Point mutations in a nanobody against a bacterial GNAT family acetyltransferase

Target acetyltransferase: MKIRPFQLPDQKSVVDLWIKCGLVVSHNNPILDIERKMMVNPEWFLVGEIDGDVIATCMAGFEGHRGWINYLAVRPDLQGHGFGKMIMERVEVMLKAVGCPKINLQIRSTNQIVISFYESLGYRQDPVVSMGKRLIPDNPCPDEQGGAPEPLASV

Starting nanobody: EVQLVESGGRLVRTGGSLRLSCAASGDTFSIADMGWFRQAPGKEREVVAEILSLAGSTWHADFVKGRFTISRDNAKNTVYLQMNSLKPEDTAVYYCAAQTYRNYRSGYDHWGQGTQVTVSS

Here is the predicted structure of the unmutated complex.
Amino acid sequence: MKIRPFQLPDQKSVVDLWIKCGLVVSHNNPILDIERKMMVNPEWFLVGEIDGDVIATCMAGFEGHRGWINYLAVRPDLQGHGFGKMIMERVEVMLKAVGCPKINLQIRSTNQIVISFYESLGYRQDPVVSMGKRLIPDNPCPDEQGGAPEPLASV
Amino acid sequence: EVQLVESGGRLVRTGGSLRLSCAASGDTFSIADMGWFRQAPGKEREVVAEILSLAGSTWHADFVKGRFTISRDNAKNTVYLQMNSLKPEDTAVYYCAAQTYRNYRSGYDHWGQGTQVTVSS
Repeated sequence: MKIRPFQLPDQKSVVDLWIKCGLVVSHNNPILDIERKMMVNPEWFLVGEIDGDVIATCMAGFEGHRGWINYLAVRPDLQGHGFGKMIMERVEVMLKAVGCPKINLQIRSTNQIVISFYESLGYRQDPVVSMGKRLIPDNPCPDEQGGAPEPLASV
Repeated sequence: EVQLVESGGRLVRTGGSLRLSCAASGDTFSIADMGWFRQAPGKEREVVAEILSLAGSTWHADFVKGRFTISRDNAKNTVYLQMNSLKPEDTAVYYCAAQTYRNYRSGYDHWGQGTQVTVSS
């Protein structure tokens, strides 16, 4: 798997991958999420490709105190083959190189597969509560229900 | 609905310059991305350059990098393709395309009619 920064021609393939992975929910718009990421360290928005096909993604960030992971995805038919590990190892090298001391992330409490994945990479659950507040709705639809607060992983 | 109208295609000599325009109308604030594509006779349509509406980030294909520049004028709802150092291989019909935030599942699904660019030896 070749790991490289996202490029605009990848967008359709990336959105399709996120839909297949169940990462697009009613309160988020994946195009707006890409637009925002392209304004903030777009070099840490990674894709994994095999033979020109996008098969994995990871949005990494460093807000100056902690690293953050969003949109970790592996194509469903290729999950469980170490591709999630490969892209996470690249992200860890990149964030460490800029002095990031710790990576944080969020996992839906019911997603035991993703919990076990991160634990296999040495991540541990912190004894904290995660809290969120919607500042700007992504979709103009009045039925925005406040489901999952942000895109999560599918590995 | 979004409508796209290209203009500016014409005959130019090798080494010449040309600027294409794409005027967007209708529901223009729903546009997420715009791009320029081209199709030469007997070839598949290929992406030339793209621009994001909010971020303003651009991308250019390697075969035009350093020669072509995509830009936009938000006040006019218009996207441009500045084409410099034109080659006979750049001869094609050039299409403007758009993707909306609402229809993100379909990719680029709004297209202009195309404008012919011909580069003579």

The site is mostly helical. It combines the target's nonpolar L8, I19, I31, L32 and M38 with its polar Q11, K12 and E35, and the nanobody meets it chiefly through CDR2 and CDR3. Numbering is sequential along each chain and follows no antibody scheme. All structures and effects on binding described here are computed, not measured. Each variant is compared with the parent, the best design up to that point.

A55S, in CDR2, is predicted to be neutral and is not kept. Serine, like alanine, lies against target M38 and M39 and forms a backbone hydrogen bond to target E35, so the added hydroxyl appears to contribute little.

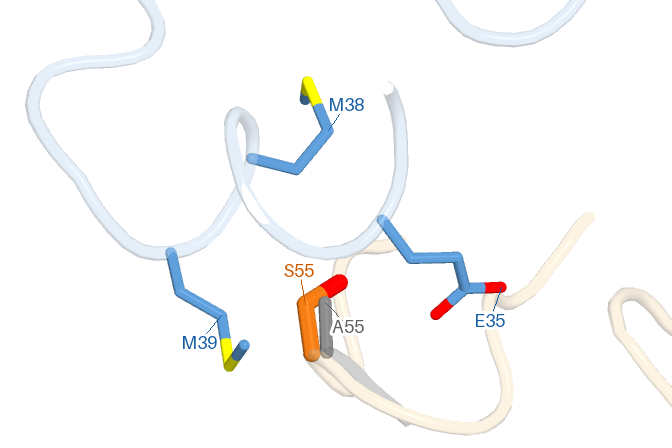
A55S beside target E35, M38 and M39, with the old side chain gray, the new one orange and target residues blue. These views use one predicted model apiece and draw its polar contacts as dashes; some don't hold up in repeat predictions, and the text doesn't count them.

F29S, in CDR1, is predicted to improve binding and gives the new parent. Neither residue touches the target consistently, and elsewhere binder Y104 loses its contact with target N29. The contacts do not explain the gain.

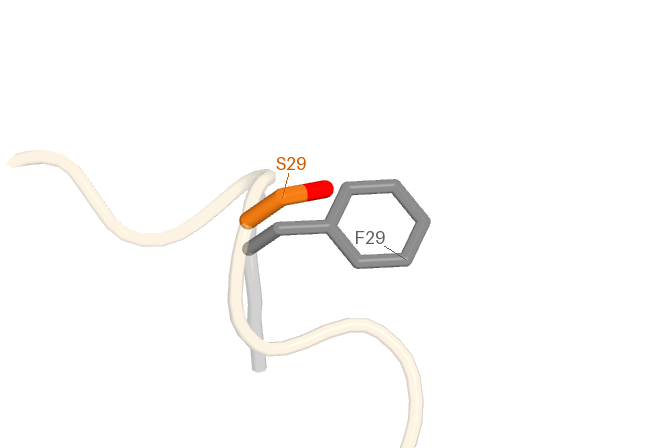
F29S, with no target residue near enough to be drawn.

The CDR2 variant L54Y ranks far lower and is discarded. Tyrosine retains leucine's packing and backbone hydrogen bond with target E35, but the nanobody shifts on the target, perhaps to accommodate the larger ring.

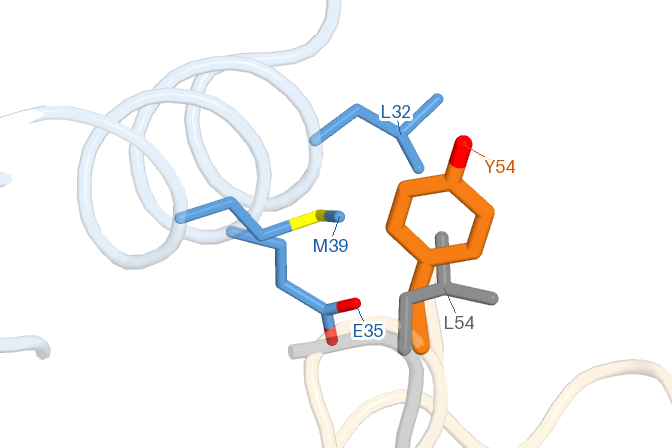
L54Y with target L32, E35 and M39.

R105G, in CDR3, brings a large predicted loss. The parent's arginine rests on target I19 and hydrogen bonds through the backbone to target K12. Glycine removes the side chain and may loosen the loop, but the variant cannot be placed reliably on the target, so its contacts are unknown.

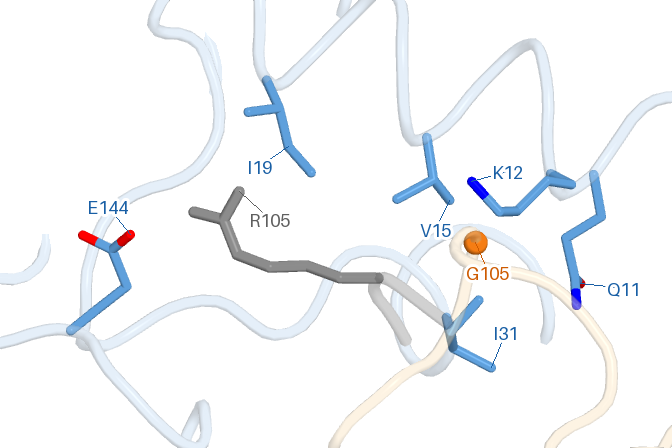
R105G laid onto the parent's pose, near target residues including K12, V15 and I19.

A55K is predicted to be strongly deleterious. No dependable binding geometry emerges. A long, charged side chain plausibly fits poorly beside target M38 and M39, where the small alanine and serine are both accommodated.

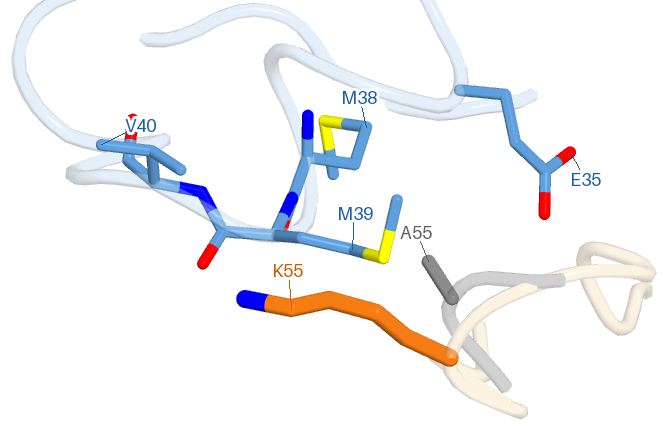
A55K laid onto the parent's pose, with target E35, M38, M39 and V40.

R105K also ranks far below the parent. The modelled complex is too uncertain to show whether arginine's contacts with target K12 and I19 survive. Positive charge alone is apparently not enough at this position.

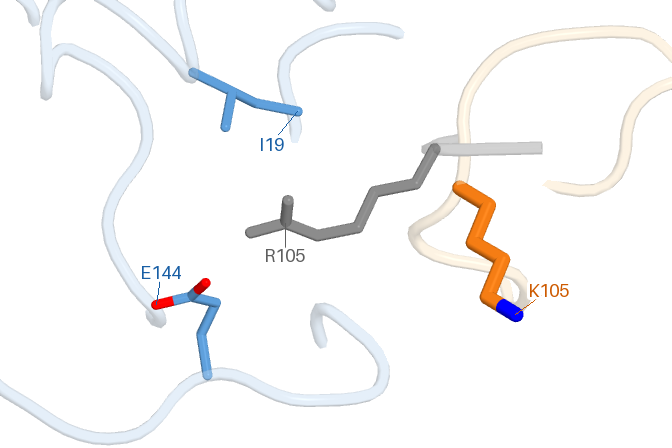
R105K laid onto the parent's pose, with target I19 and E144.

D33S, in CDR1, is predicted to be beneficial and joins F29S in the parent. Aspartate hydrogen bonds to target Q11 but holds a negative charge near target E35. Serine only grazes Q11, while binder Y101 gains a hydrogen bond to E35. Relief of charge repulsion, together with the new bond, probably outweighs the bond given up.

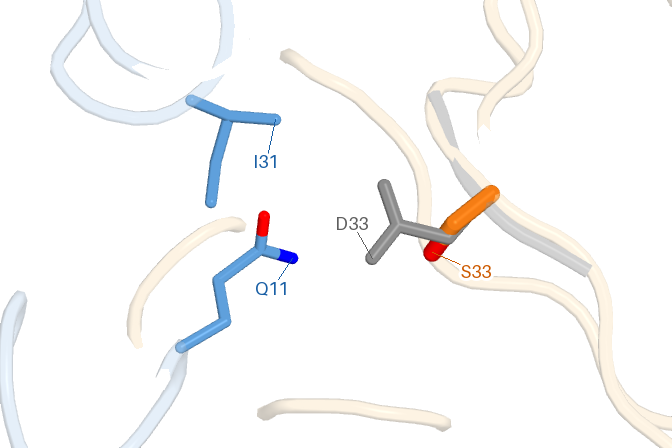
D33S with target Q11 and I31.

The CDR3 variant Y104H is predicted to bind much more weakly than this new parent. Tyrosine covers a nonpolar patch formed by target V15, V24, P30 and I31. Histidine keeps V24 and P30 but exchanges the others for target C141 and E144. Binder S106 gains a hydrogen bond to target Q11 and contacts with target K12 and V15, yet these do not compensate. The patch seems to need the larger, less polar ring.

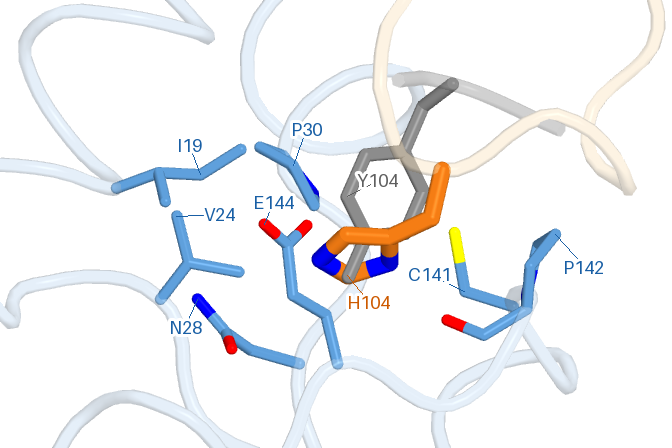
Y104H among target residues including V24, P30, C141 and E144.

L54I leaves predicted binding about the same and is not adopted. Isoleucine preserves the packing and backbone hydrogen bond with target E35 and also reaches target M39. Taken with L54Y, this suggests that a medium aliphatic side chain suits the position better than a bulky aromatic one.

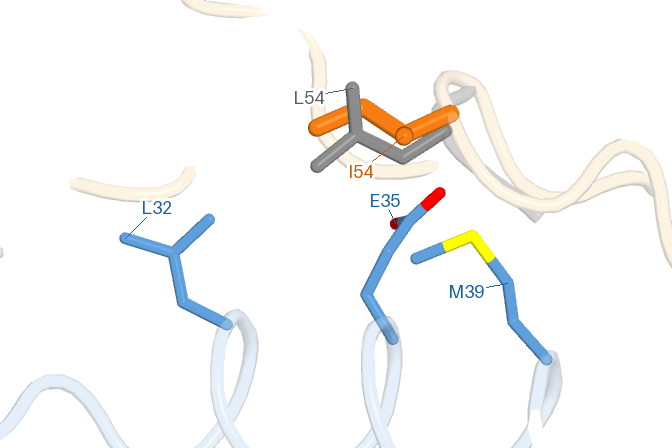
L54I with target L32, E35 and M39.

L52F, in CDR2, is predicted to impair binding severely. Leucine sits against target L8, E35 and M38, and phenylalanine adds target F6, Q11 and I34. Target E35 also gains a backbone hydrogen bond with binder S53 and packing from binder Y101. These extra contacts do not account for the loss, although the ring may crowd a space that leucine already fills.

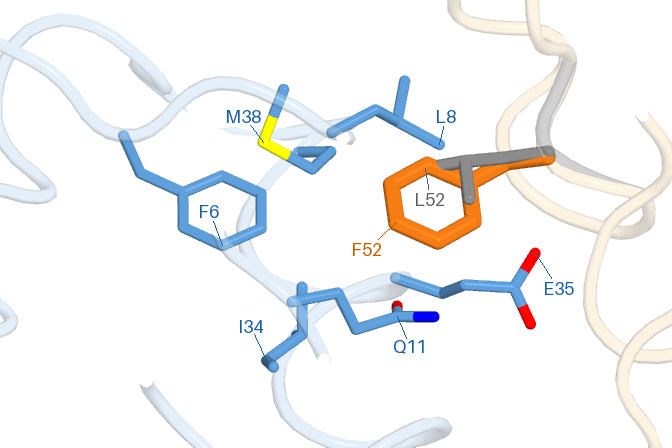
L52F with target F6, L8, Q11, I34, E35 and M38.

R105E ranks lower, so arginine stays. Glutamate still leans on target I19, but the backbone hydrogen bond to target K12 disappears. That missing bond may contribute to the predicted loss, though its effect cannot be separated here from the charge reversal.

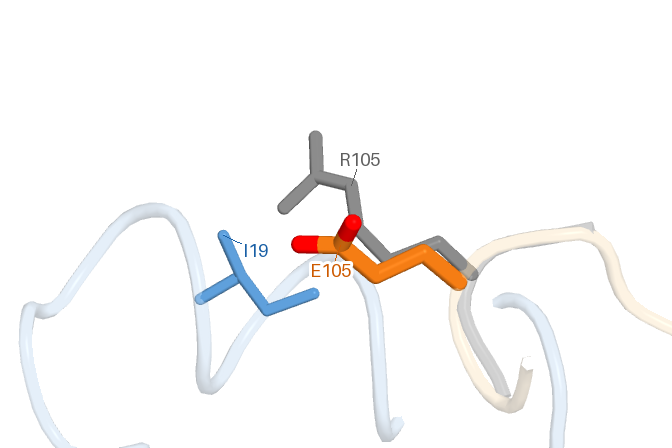
R105E beside target I19.

Q99L, in CDR3, makes no appreciable difference to predicted binding, and the parent stands. Glutamine's hydrogen bond to target Q11 gives way to leucine packing against target I31, and binder Y104 regains contact with target N29. The polar contact lost and the packing gained appear roughly to cancel.

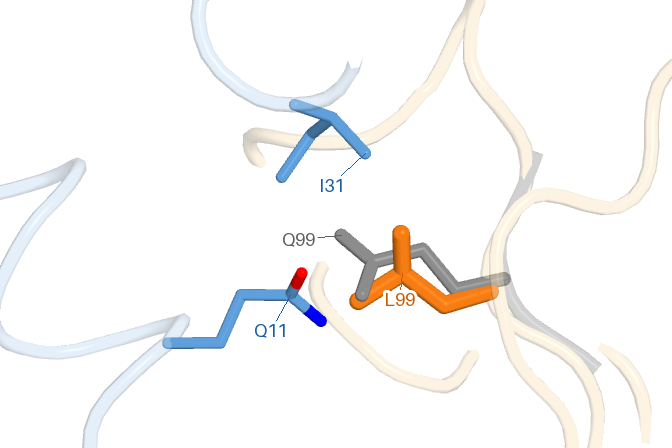
Q99L with target Q11 and I31.

S57D, in CDR2, produces a large predicted loss. Serine lightly brushes target L8 and M38. Aspartate presses against M38, which loses its contact with binder A55, while binder S53 gains a backbone hydrogen bond to target E35. A likely cost is placing a carboxylate, which prefers water, against a nonpolar side chain.

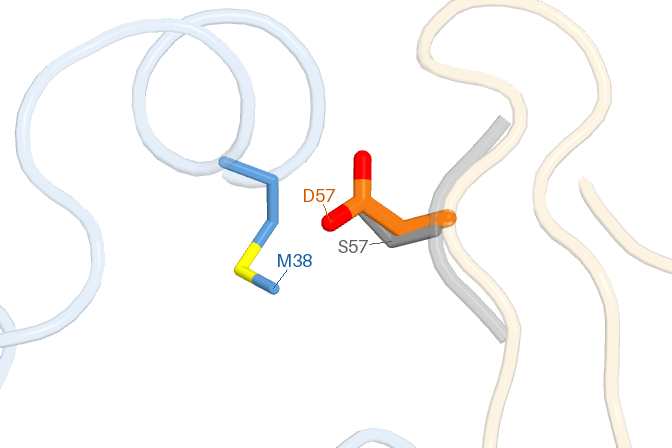
S57D beside target M38.

The CDR2 variant E50S is predicted to bind more weakly and is set aside. Glutamate lies along target L8, which the shorter serine scarcely reaches. The length of the side chain seems useful here, since even a charged residue can pack through its methylene groups.

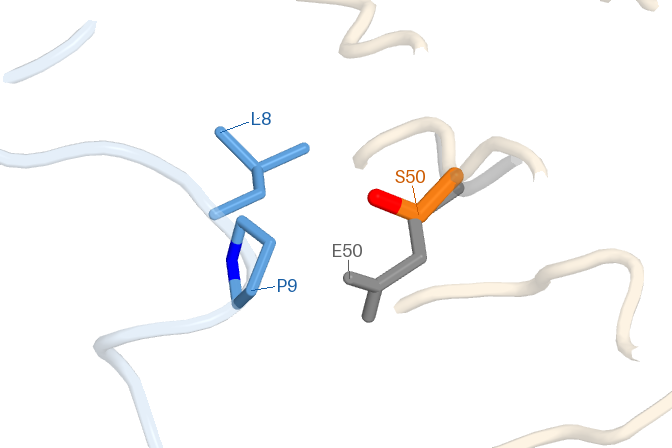
E50S with target L8 and P9.

Q99Y is predicted to bind more tightly and is carried forward with F29S and D33S. Tyrosine replaces glutamine's hydrogen bond to target Q11 with packing across target Q11, K12 and I31, and binder S33 now hydrogen bonds to Q11. Leucine at this position packs only against I31, so the advantage may lie in the ring's broader coverage and in Q11 having a new polar partner.

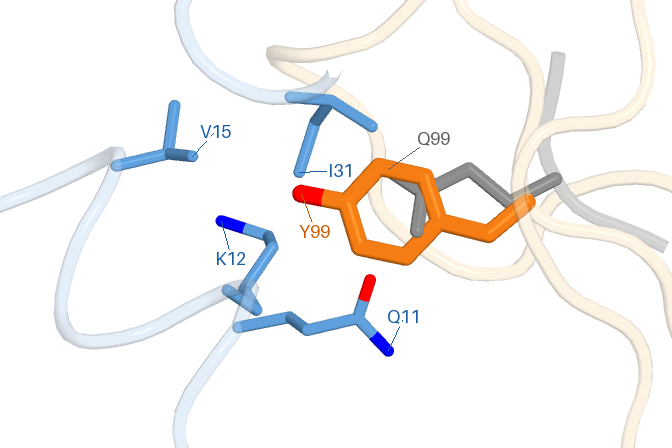
Q99Y with target Q11, K12, V15 and I31.

R105E, made now in the parent carrying Y99, is predicted to be neutral and is not retained. Arginine in this parent touches target I19 but lacks the backbone hydrogen bond to target K12, whereas glutamate makes both contacts. The contrast with the earlier R105E variant suggests that the effect depends on how the surrounding loop sits, and that positive charge is not essential in this background.

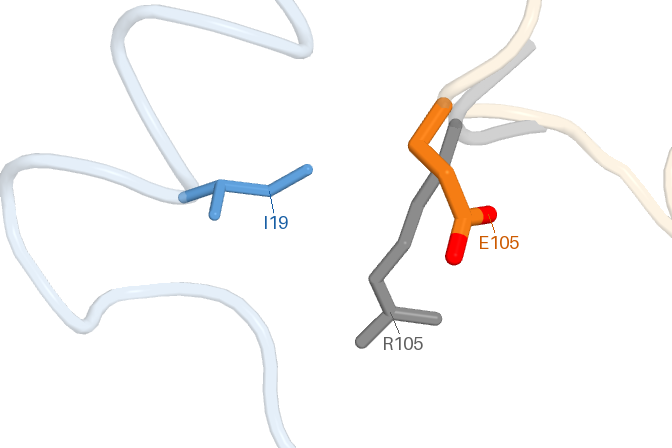
R105E in the Y99 background, beside target I19.

The best design carries F29S, D33S and Q99Y. It is predicted to bind much more tightly than the starting nanobody, and its interface is modelled with confidence.

Final nanobody: EVQLVESGGRLVRTGGSLRLSCAASGDTSSIASMGWFRQAPGKEREVVAEILSLAGSTWHADFVKGRFTISRDNAKNTVYLQMNSLKPEDTAVYYCAAYTYRNYRSGYDHWGQGTQVTVSS

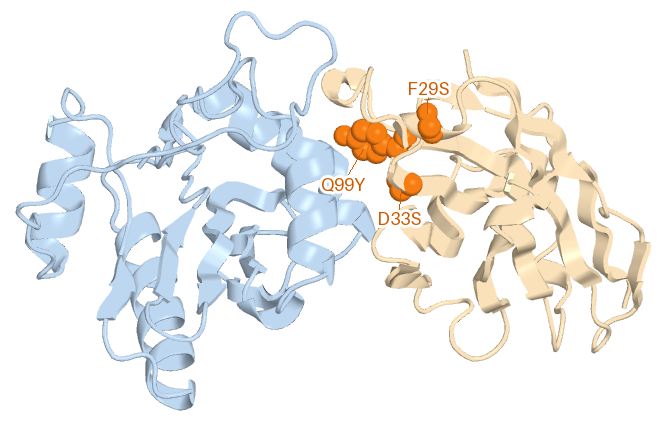
The final complex, with the target pale blue, the binder pale orange and side chains that differ from the start as orange spheres.

The predictions favor a binder whose CDR2 fits closely around target L8, E35 and M38. On the binder, this means leucine at 52, leucine or isoleucine at 54 with a backbone hydrogen bond to target E35, and a small alanine or serine at 55. Binder E50 has the reach to meet target L8 and, in the final design, to hydrogen bond to target Q11. In CDR3, tyrosines are favored at 99, spanning target Q11, K12 and I31, and at 104, covering the nonpolar patch around target V24 and P30. Binder W59, against target Q7, L8 and P9, and binder Y101, against target I31 and L32, also carry the interface, though neither is varied. Serine is preferred at binder position 33, where it can bond to target Q11 without repelling E35, and at 29, for no evident structural reason.

The predictions disfavor aromatic bulk at binder positions 52 and 54, aspartate at 33 or 57, lysine at 55, and smaller replacements at 50 and 104. At 105, beside target I19, arginine is the safest choice: glycine and lysine bring large predicted losses, and glutamate matches it only once Y99 is present.